Shaping a helical minibinder for a DUF2267 protein

A site built mostly from helices, with oily side chains lying among charged ones, poses a double chemical problem. A binder has to cover the nonpolar surface while leaving each nearby charge with either a partner or access to water. Here the site belongs to a DUF2267 domain-containing protein from Candidatus Gottesmanbacteria, and the binder is a three-helix protein of 71 residues. All structures and changes in binding are computed, with nothing measured in the lab.

Target sequence: MEEKLRAIVTKIEASTLKDADKEELYATISEGLQATVWPVLLKYMPKEELEFLAADPKSRVTVESYAKLIEDTIKDGVALKEIEGLMNKVLEEVDKALIQEGMK

Starting binder: MSDLSPPPRALLEQIIRILRFFRRRGRSSRRARRIFEAFLRDVAEAGGDPERLLEAYERYVQAVEAARAAQ

Structure prediction before any mutation:
């Protein structure tokens, strides 16, 4: 993952994109990665925690709180490897999209 | 060796660092935040059903890519 992170950041920062466009691109990548983590988190989350979140998701799950939720929920090395695999796939697709935009 | 490839703490820290890195450098649009909130709602409504969770994930990814392409 770190190698793919470095490749993506290098391409973005070397590009001619304006700062605002770079910020939007980083936000898009962030949202894609968050979407990757949630399926695994939900697969391993105890039913009680899922029911708690389901009662009021807008109030109880925020973009900033999900990192803590990952820390509290994911204690299984299998789950962490699954997240790593899915995140690597997202980063790989992002890198390919950047290349298609001409950011070699 | 499924359970004792444990760099689980190191891997967990790497996952969280990467998630935070992009989040801190990015500035989400209102549209992007609404797409993410819809994903969380789909997840909550899935009730732990793996197939519905996968559908929610695929819908979220497609919505993010569609929003990006509209620019």
């Amino acid at each position: 993952m770190e190698e793919k992170l470095r490749a993506i950041v290098t391409k973005i920062e070397a590009s001619t994109l304006k700062d605002a466009d770079k910020e939007e691109l980083y936000a898009t990548i962030s949202e894609g990665l968050q979407a990757t983590v949630w399926p695994v988190l939900l697969k391993y989350m105890p039913k009680e925690e899922l029911e708690f979140l389901a009662a009021d998701p807008k109030s109880r799950v925020t973009v900033e709180s999900y990192a803590k939720l990952i820390e509290d929920t994911i204690k299984d090395g299998v789950a962490l490897k699954e997240i790593e695999g899915l995140m690597n796939k997202v980063l790989e697709e992002v890198d390919k999209a950047l290349i298609q935009e001409g950011m070699k | 060796m499924s359970d004792l490839s444990p760099p689980p703490r190191a891997l967990l820290e790497q996952i969280i660092r990467i998630l935070r890195f992009f989040r801190r450098r990015g500035r989400s649009s209102r549209r992007a935040r609404r797409i993410f909130e819809a994903f969380l709602r789909d997840v909550a409504e899935a009730g732990g059903d793996p197939e519905r969770l996968l559908e929610a994930y695929e819908r979220y990814v497609q919505a993010v890519e569609a929003a990006r392409a509209a620019q």

Each trial alters the reference, meaning the best design so far, and is compared with it.

1. Does G26A make this binder stickier to the target? Prediction: No, less sticky. Binder Gly26, late in helix 1, only grazes the target's Glu23, Tyr26 and Ala27. With alanine there, the binder cannot be placed reliably on the target. The extra methyl group may be awkward in this setting, although such light contacts do not establish a cause. The starting design remains the reference.

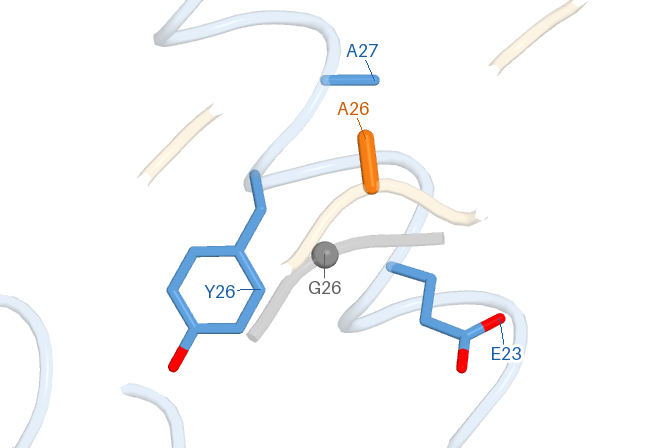
G26A beside target Glu23, Tyr26 and Ala27, with the old side chain in gray, the new one in orange and target residues in blue. Here and below, any dashes link polar atoms that lie close in one sampled model; a bond that most other predictions lack is treated as absent in the text.

2. If the reference acquires R25Y, which way would binding move? Prediction: Downward, most likely. Arg25 in the binder's first helix rests against target Tyr26, whereas the tyrosine variant has no dependable binding pose. A stiff, neutral ring may be a poor substitute for a flexible, positive side chain on this acid-rich target. Arginine stays.

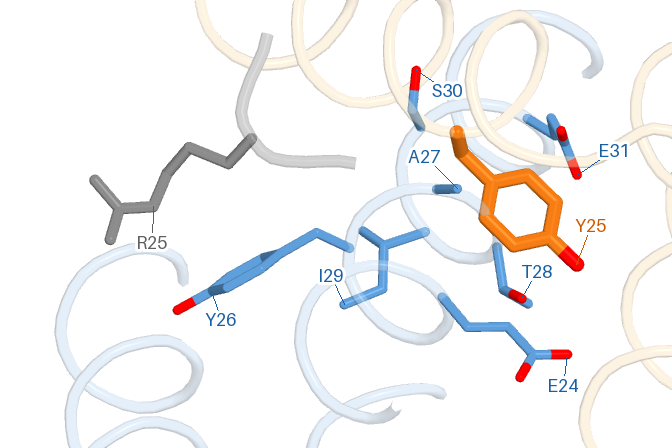
R25Y laid onto the reference pose, near target Tyr26, Ala27 and Ser30.

3. True or false: the F21L variant and the reference bind about equally? Prediction: False; the variant binds worse. Binder Phe21, also in helix 1, covers target Leu5 and Val9. Leucine keeps the oily character, yet the docking becomes uncertain, which suggests that the ring's reach or breadth matters. The change is dropped.

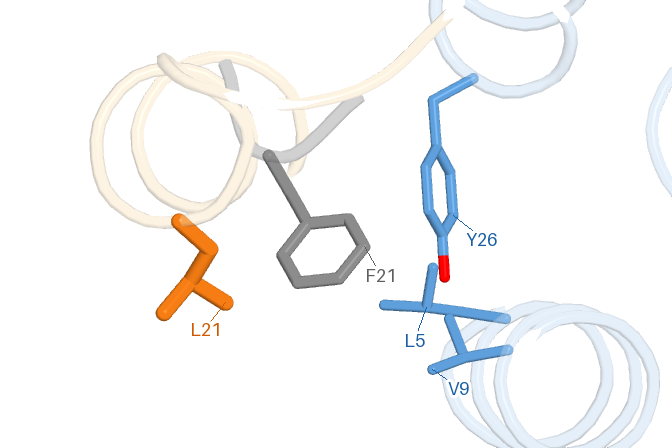
F21L laid onto the reference pose, with target Leu5, Val9 and Tyr26.

4. Does S28G raise binding? Prediction: It does. In the loop after helix 1, binder Ser28 hydrogen-bonds to target Glu31, while glycine instead bonds through its backbone to target Glu23. Binder Arg27 gives up its backbone hydrogen bond and salt bridge with that same Glu23. In exchange, binder Ser29 hydrogen-bonds to target Glu24, and binder Arg31 gains a salt bridge with Glu24 and a hydrogen bond to target Thr28. Glycine's backbone freedom plausibly lets the loop settle into this new polar network. S28G joins the reference.

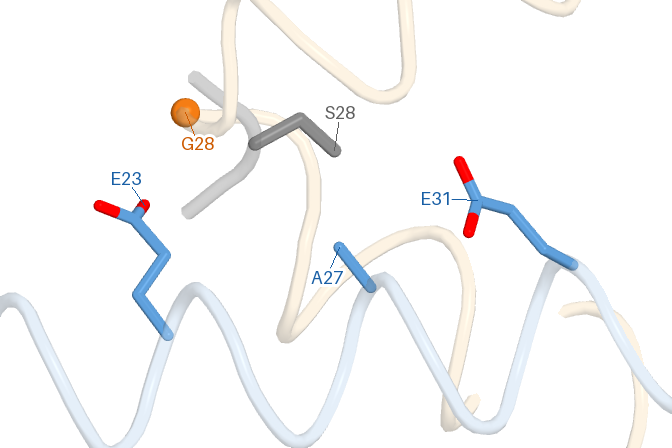
S28G with target Glu23, Ala27 and Glu31.

5. How does F22L change binding? Prediction: It leaves binding about as is. From helix 1, binder Phe22 nestles among target Leu5, Ile8, Tyr26, Ile29, Ser30, Leu33 and Leu91. Leucine retains Leu5, Ile29, Ser30 and Leu33 from that set. Meanwhile binder Ile18, Arg20 and Arg23 pick up contacts with target Glu2, Val63 and Gln34, respectively, perhaps offsetting the smaller footprint. The reference keeps phenylalanine.

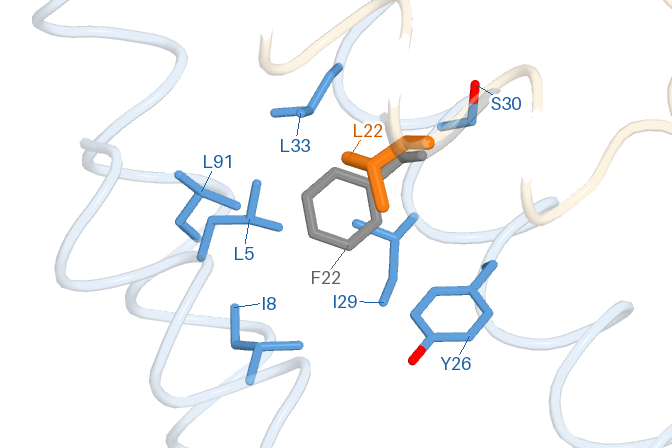
F22L among target Leu5, Ile8, Tyr26, Ile29, Ser30, Leu33 and Leu91.

6. Does L11F make the binder stickier? Prediction: No, far less sticky. Binder Leu11, early in helix 1, lies against target Leu80, Lys81 and Glu84. The phenylalanine variant finds no convincing placement. A likely reading is that leucine fits along these side chains where a larger, rigid ring cannot. Leucine is retained.

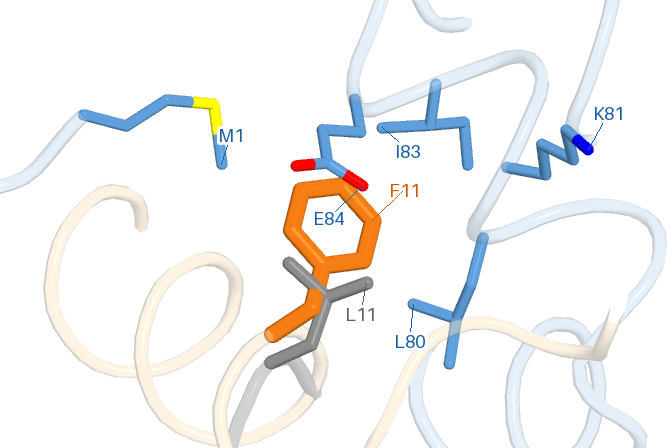
L11F beside target Leu80, Lys81 and Glu84.

7. Suppose the reference takes on L19K+L40A: where would binding go? Prediction: Steeply downward, most likely. Binder Leu19 in helix 1 meets target Leu33, Val37, Tyr66 and Met87, and binder Leu40 in helix 2 meets target Pro57 and Val61. No trustworthy complex emerges with both replaced. Lysine would bring a charge into oily surroundings and alanine would cover less surface, but their shares of the damage cannot be separated. Neither is kept.

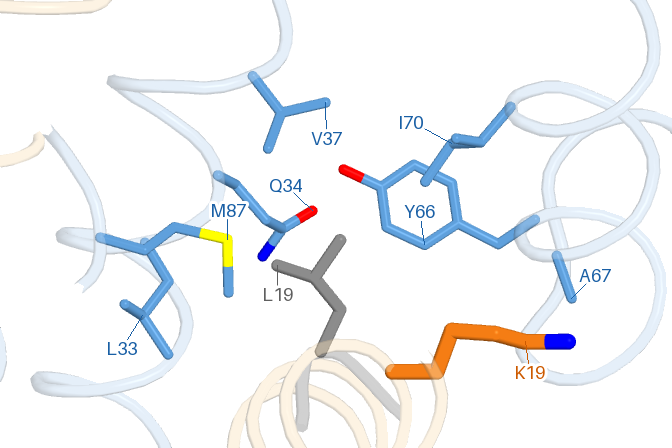
L19K laid onto the reference pose, among target Leu33, Val37, Tyr66 and Met87.

8. True or false: R25L+G28R binds about as well as the reference? Prediction: False; the variant binds worse. In the reference, binder Arg25 touches target Tyr26 and now also forms a salt bridge with target Glu13, while binder Gly28 makes its backbone bond to target Glu23. The variant's position on the target is unresolved. Leucine cannot make the salt bridge, and arginine may restrict the loop, so either change could be responsible. Both are set aside.

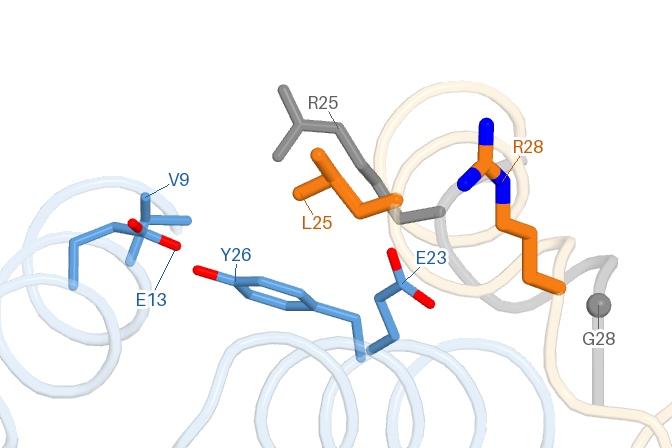
R25L+G28R with target Val9, Glu13, Glu23 and Tyr26.

9. Does P8R+G26A raise binding? Prediction: It does. Near the start of helix 1, binder Pro8 only brushes target Gly77 and Leu80, whereas arginine settles against Gly77. At the other end, binder Ala26 sits against target Ala27, which glycine merely skimmed. Binder Arg20 gains target Val63, binder Arg23 moves from Val63 to target Tyr66, and binder Arg24 forms a salt bridge with target Glu64, though binder Phe22 loses target Ile8. G26A alone is unfavorable in trial 1, so the gain could come from Arg8, from the pairing, or from alanine suiting the altered loop. Both changes enter the reference.

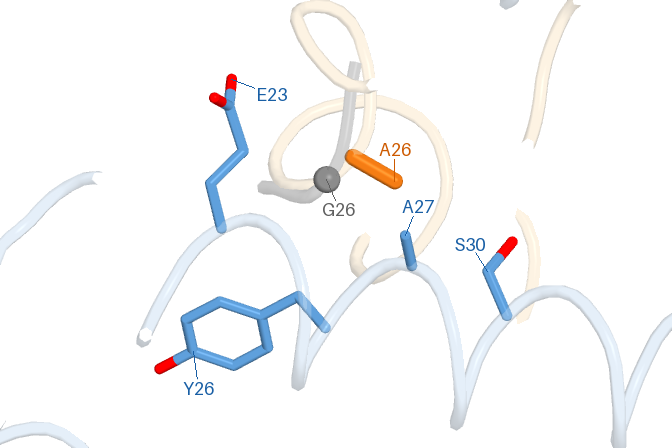
G26A with target Glu23, Tyr26, Ala27 and Ser30.

10. What does I15F do to binding? Prediction: It erodes binding severely. Binder Ile15, midway along helix 1, fits against target Ile83 and Met87. Phenylalanine is also hydrophobic, but leaves the binder without a well-defined pose, so this spot probably selects for shape as well as oiliness. The reference stands.

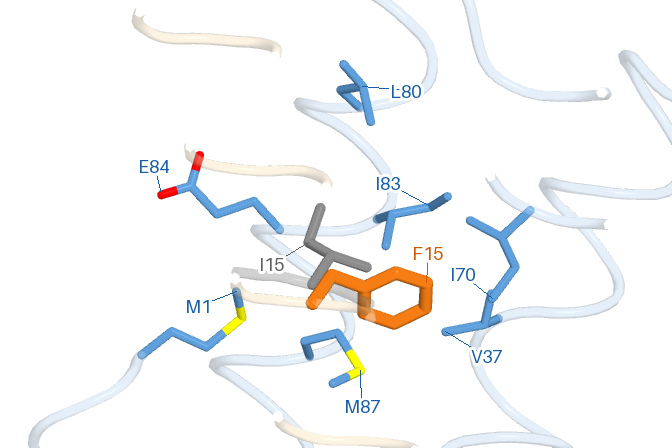
I15F near target Leu80, Ile83 and Met87.

11. Is the binder stickier with Y60L? Prediction: No, much less sticky. Tyr60 in the binder's third helix hydrogen-bonds to target Gln34 and leans on target Ala35. With leucine, the arrangement of the complex becomes uncertain. The ring and its hydroxyl disappear together, so either loss might matter. Tyrosine stays.

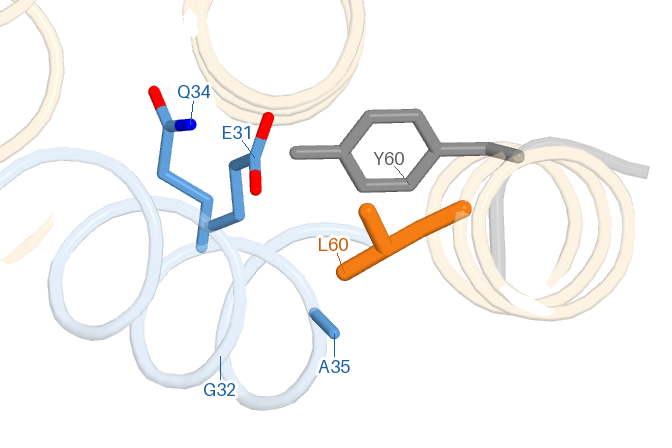
Y60L laid onto the reference pose, with target Glu31, Gly32, Gln34 and Ala35.

12. If the reference acquires Y57S, which way would binding move? Prediction: Strongly upward, most likely. Binder Tyr57 in helix 3 contacts target Ala35 and Pro39 and hydrogen-bonds to the Ala35 backbone. Serine keeps only the Pro39 contact. Binder Arg23 gains a hydrogen bond to the backbone of target Val61, and binder Tyr60 trades its hydrogen bond with target Gln34 for packing. Binder Leu19 loses target Leu33, and binder Arg24 loses its salt bridge with target Glu64. Removing bulk may let the helices seat better, but these exchanges do not readily explain so large a gain. Y57S is carried forward.

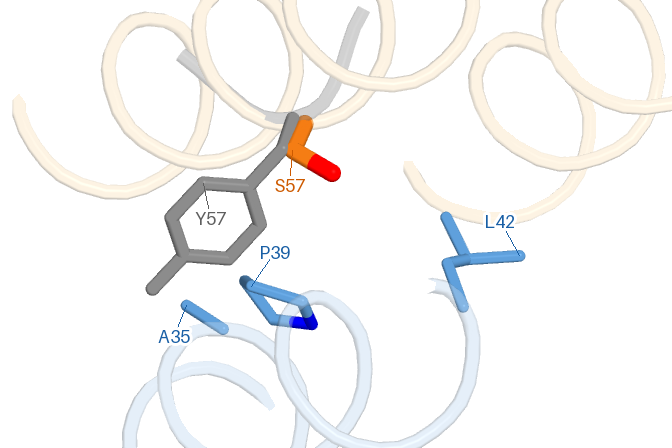
Y57S beside target Ala35, Pro39 and Leu42.

13. True or false: the L40P variant and the reference bind about equally? Prediction: False; the variant binds far worse. Proline in binder helix 2 still touches target Pro57 and Val61, as leucine does. Contacts shift along helix 1, where binder Arg23 gains target Val63 but loses target Tyr66 and its bond to the Val61 backbone. Proline lacks the amide hydrogen that a helix uses for bonding, so backbone strain is a plausible cause. The change is discarded.

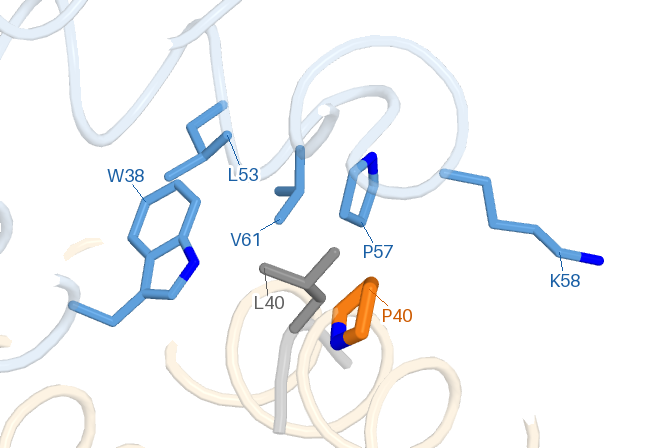
L40P with target Trp38, Pro57 and Val61.

14. Does R23W raise binding? Prediction: It doesn't; binding is essentially flat. Binder Arg23 in helix 1 bonds to the backbone of target Val61 and rests on target Tyr66. Tryptophan gives up the bond but spreads across target Val61, Thr62, Val63 and Tyr66. Farther away, binder Leu4 gains target Lys75 and binder Arg68 loses target Thr28. Broader packing seems to balance the lost polar interaction, and the reference keeps arginine.

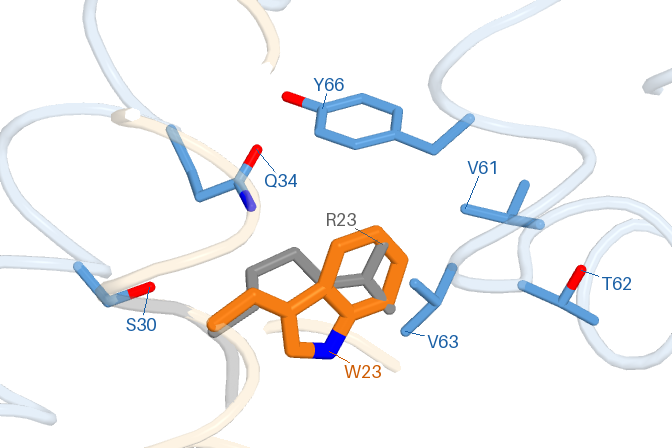
R23W with target Val61, Thr62, Val63 and Tyr66.

15. How does I15P affect binding? Prediction: It erodes binding sharply. Binder Ile15 contacts target Ile83 and Met87, while proline keeps Met87 and swaps Ile83 for target Met1. Binder Leu19 regains target Leu33, but binder Leu4, Arg8 and Phe39 lose target Asp76, Gly77 and Leu42, respectively. Proline probably distorts helix 1, with effects beyond its own position. Isoleucine remains.

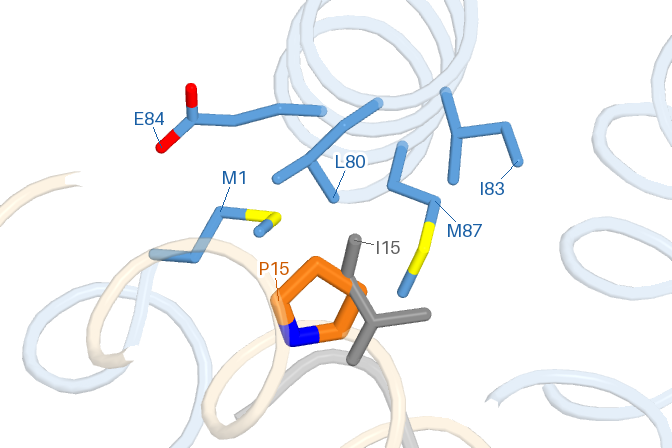
I15P near target Met1, Ile83 and Met87.

16. Does L11F+F22V make the binder stickier? Prediction: No, far less sticky. In helix 1 of the reference, Leu11 meets target Leu80 and Glu84, and Phe22 meets target Leu5, Tyr26, Ile29, Ser30 and Leu33. The variant yields no reliable pose. Given trial 6, L11F could account for the drop by itself, which leaves valine's effect unknown. Neither change is adopted.

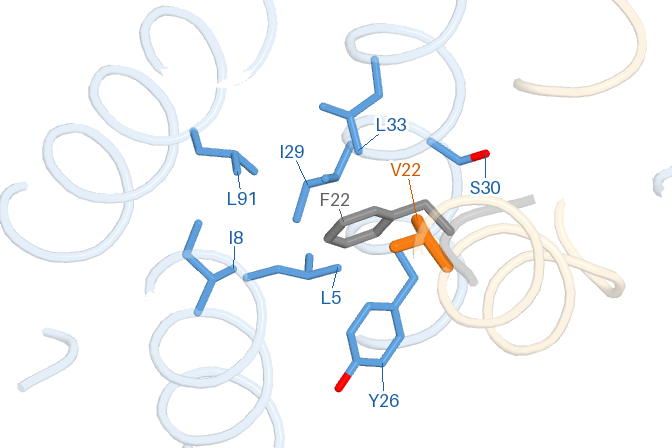
F22V among target Leu5, Tyr26, Ile29, Ser30 and Leu33.

The best design overall comes from trial 12. It carries P8R+G26A+S28G+Y57S, has a confidently modelled interface, and is predicted to bind far better than the starting binder.

Final binder: MSDLSPPRRALLEQIIRILRFFRRRARGSRRARRIFEAFLRDVAEAGGDPERLLEASERYVQAVEAARAAQ

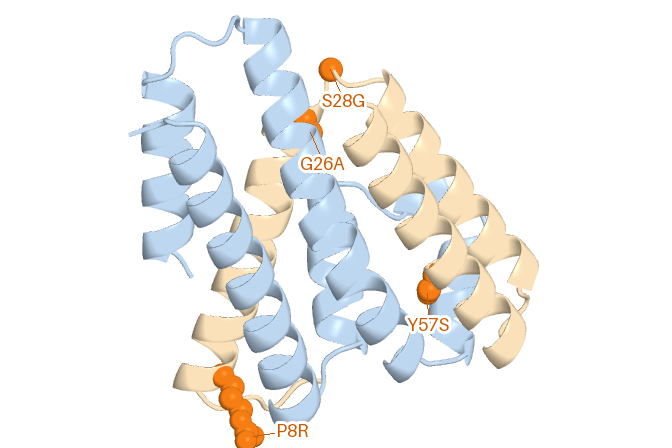
The whole final complex, with the target in pale blue, the binder in pale orange and the side chains that differ from the start as orange spheres.

So what does this target want? The predictions favor a closely fitted hydrophobic face on binder helix 1: Leu11 against target Leu80, Ile15 against target Ile83 and Met87, Leu19 against target Val37, Tyr66 and Met87, and an aromatic Phe21 over target Leu5 and Val9. There is more latitude at binder position 22, which accepts phenylalanine or leucine, and position 23, which accepts arginine or tryptophan.

Around that face, the predictions favor a binder with arginine at 25, a flexible glycine at 28, and polar neighbors that reach target Glu24 and Glu31. Binder Arg8 and Ala26 are supported only as a pair. Helix 2 supplies Phe36 and Phe39 against target Trp38, and Leu40 against target Pro57 and Val61, while helix 3 does best with a small serine at 57 and tyrosine at 60. The changes to avoid in the binder are phenylalanine at 11 or 15, leucine in place of the rings at 21 or 60, tyrosine at 25, proline at 15 or 40 and, on less direct evidence, a charge at 19.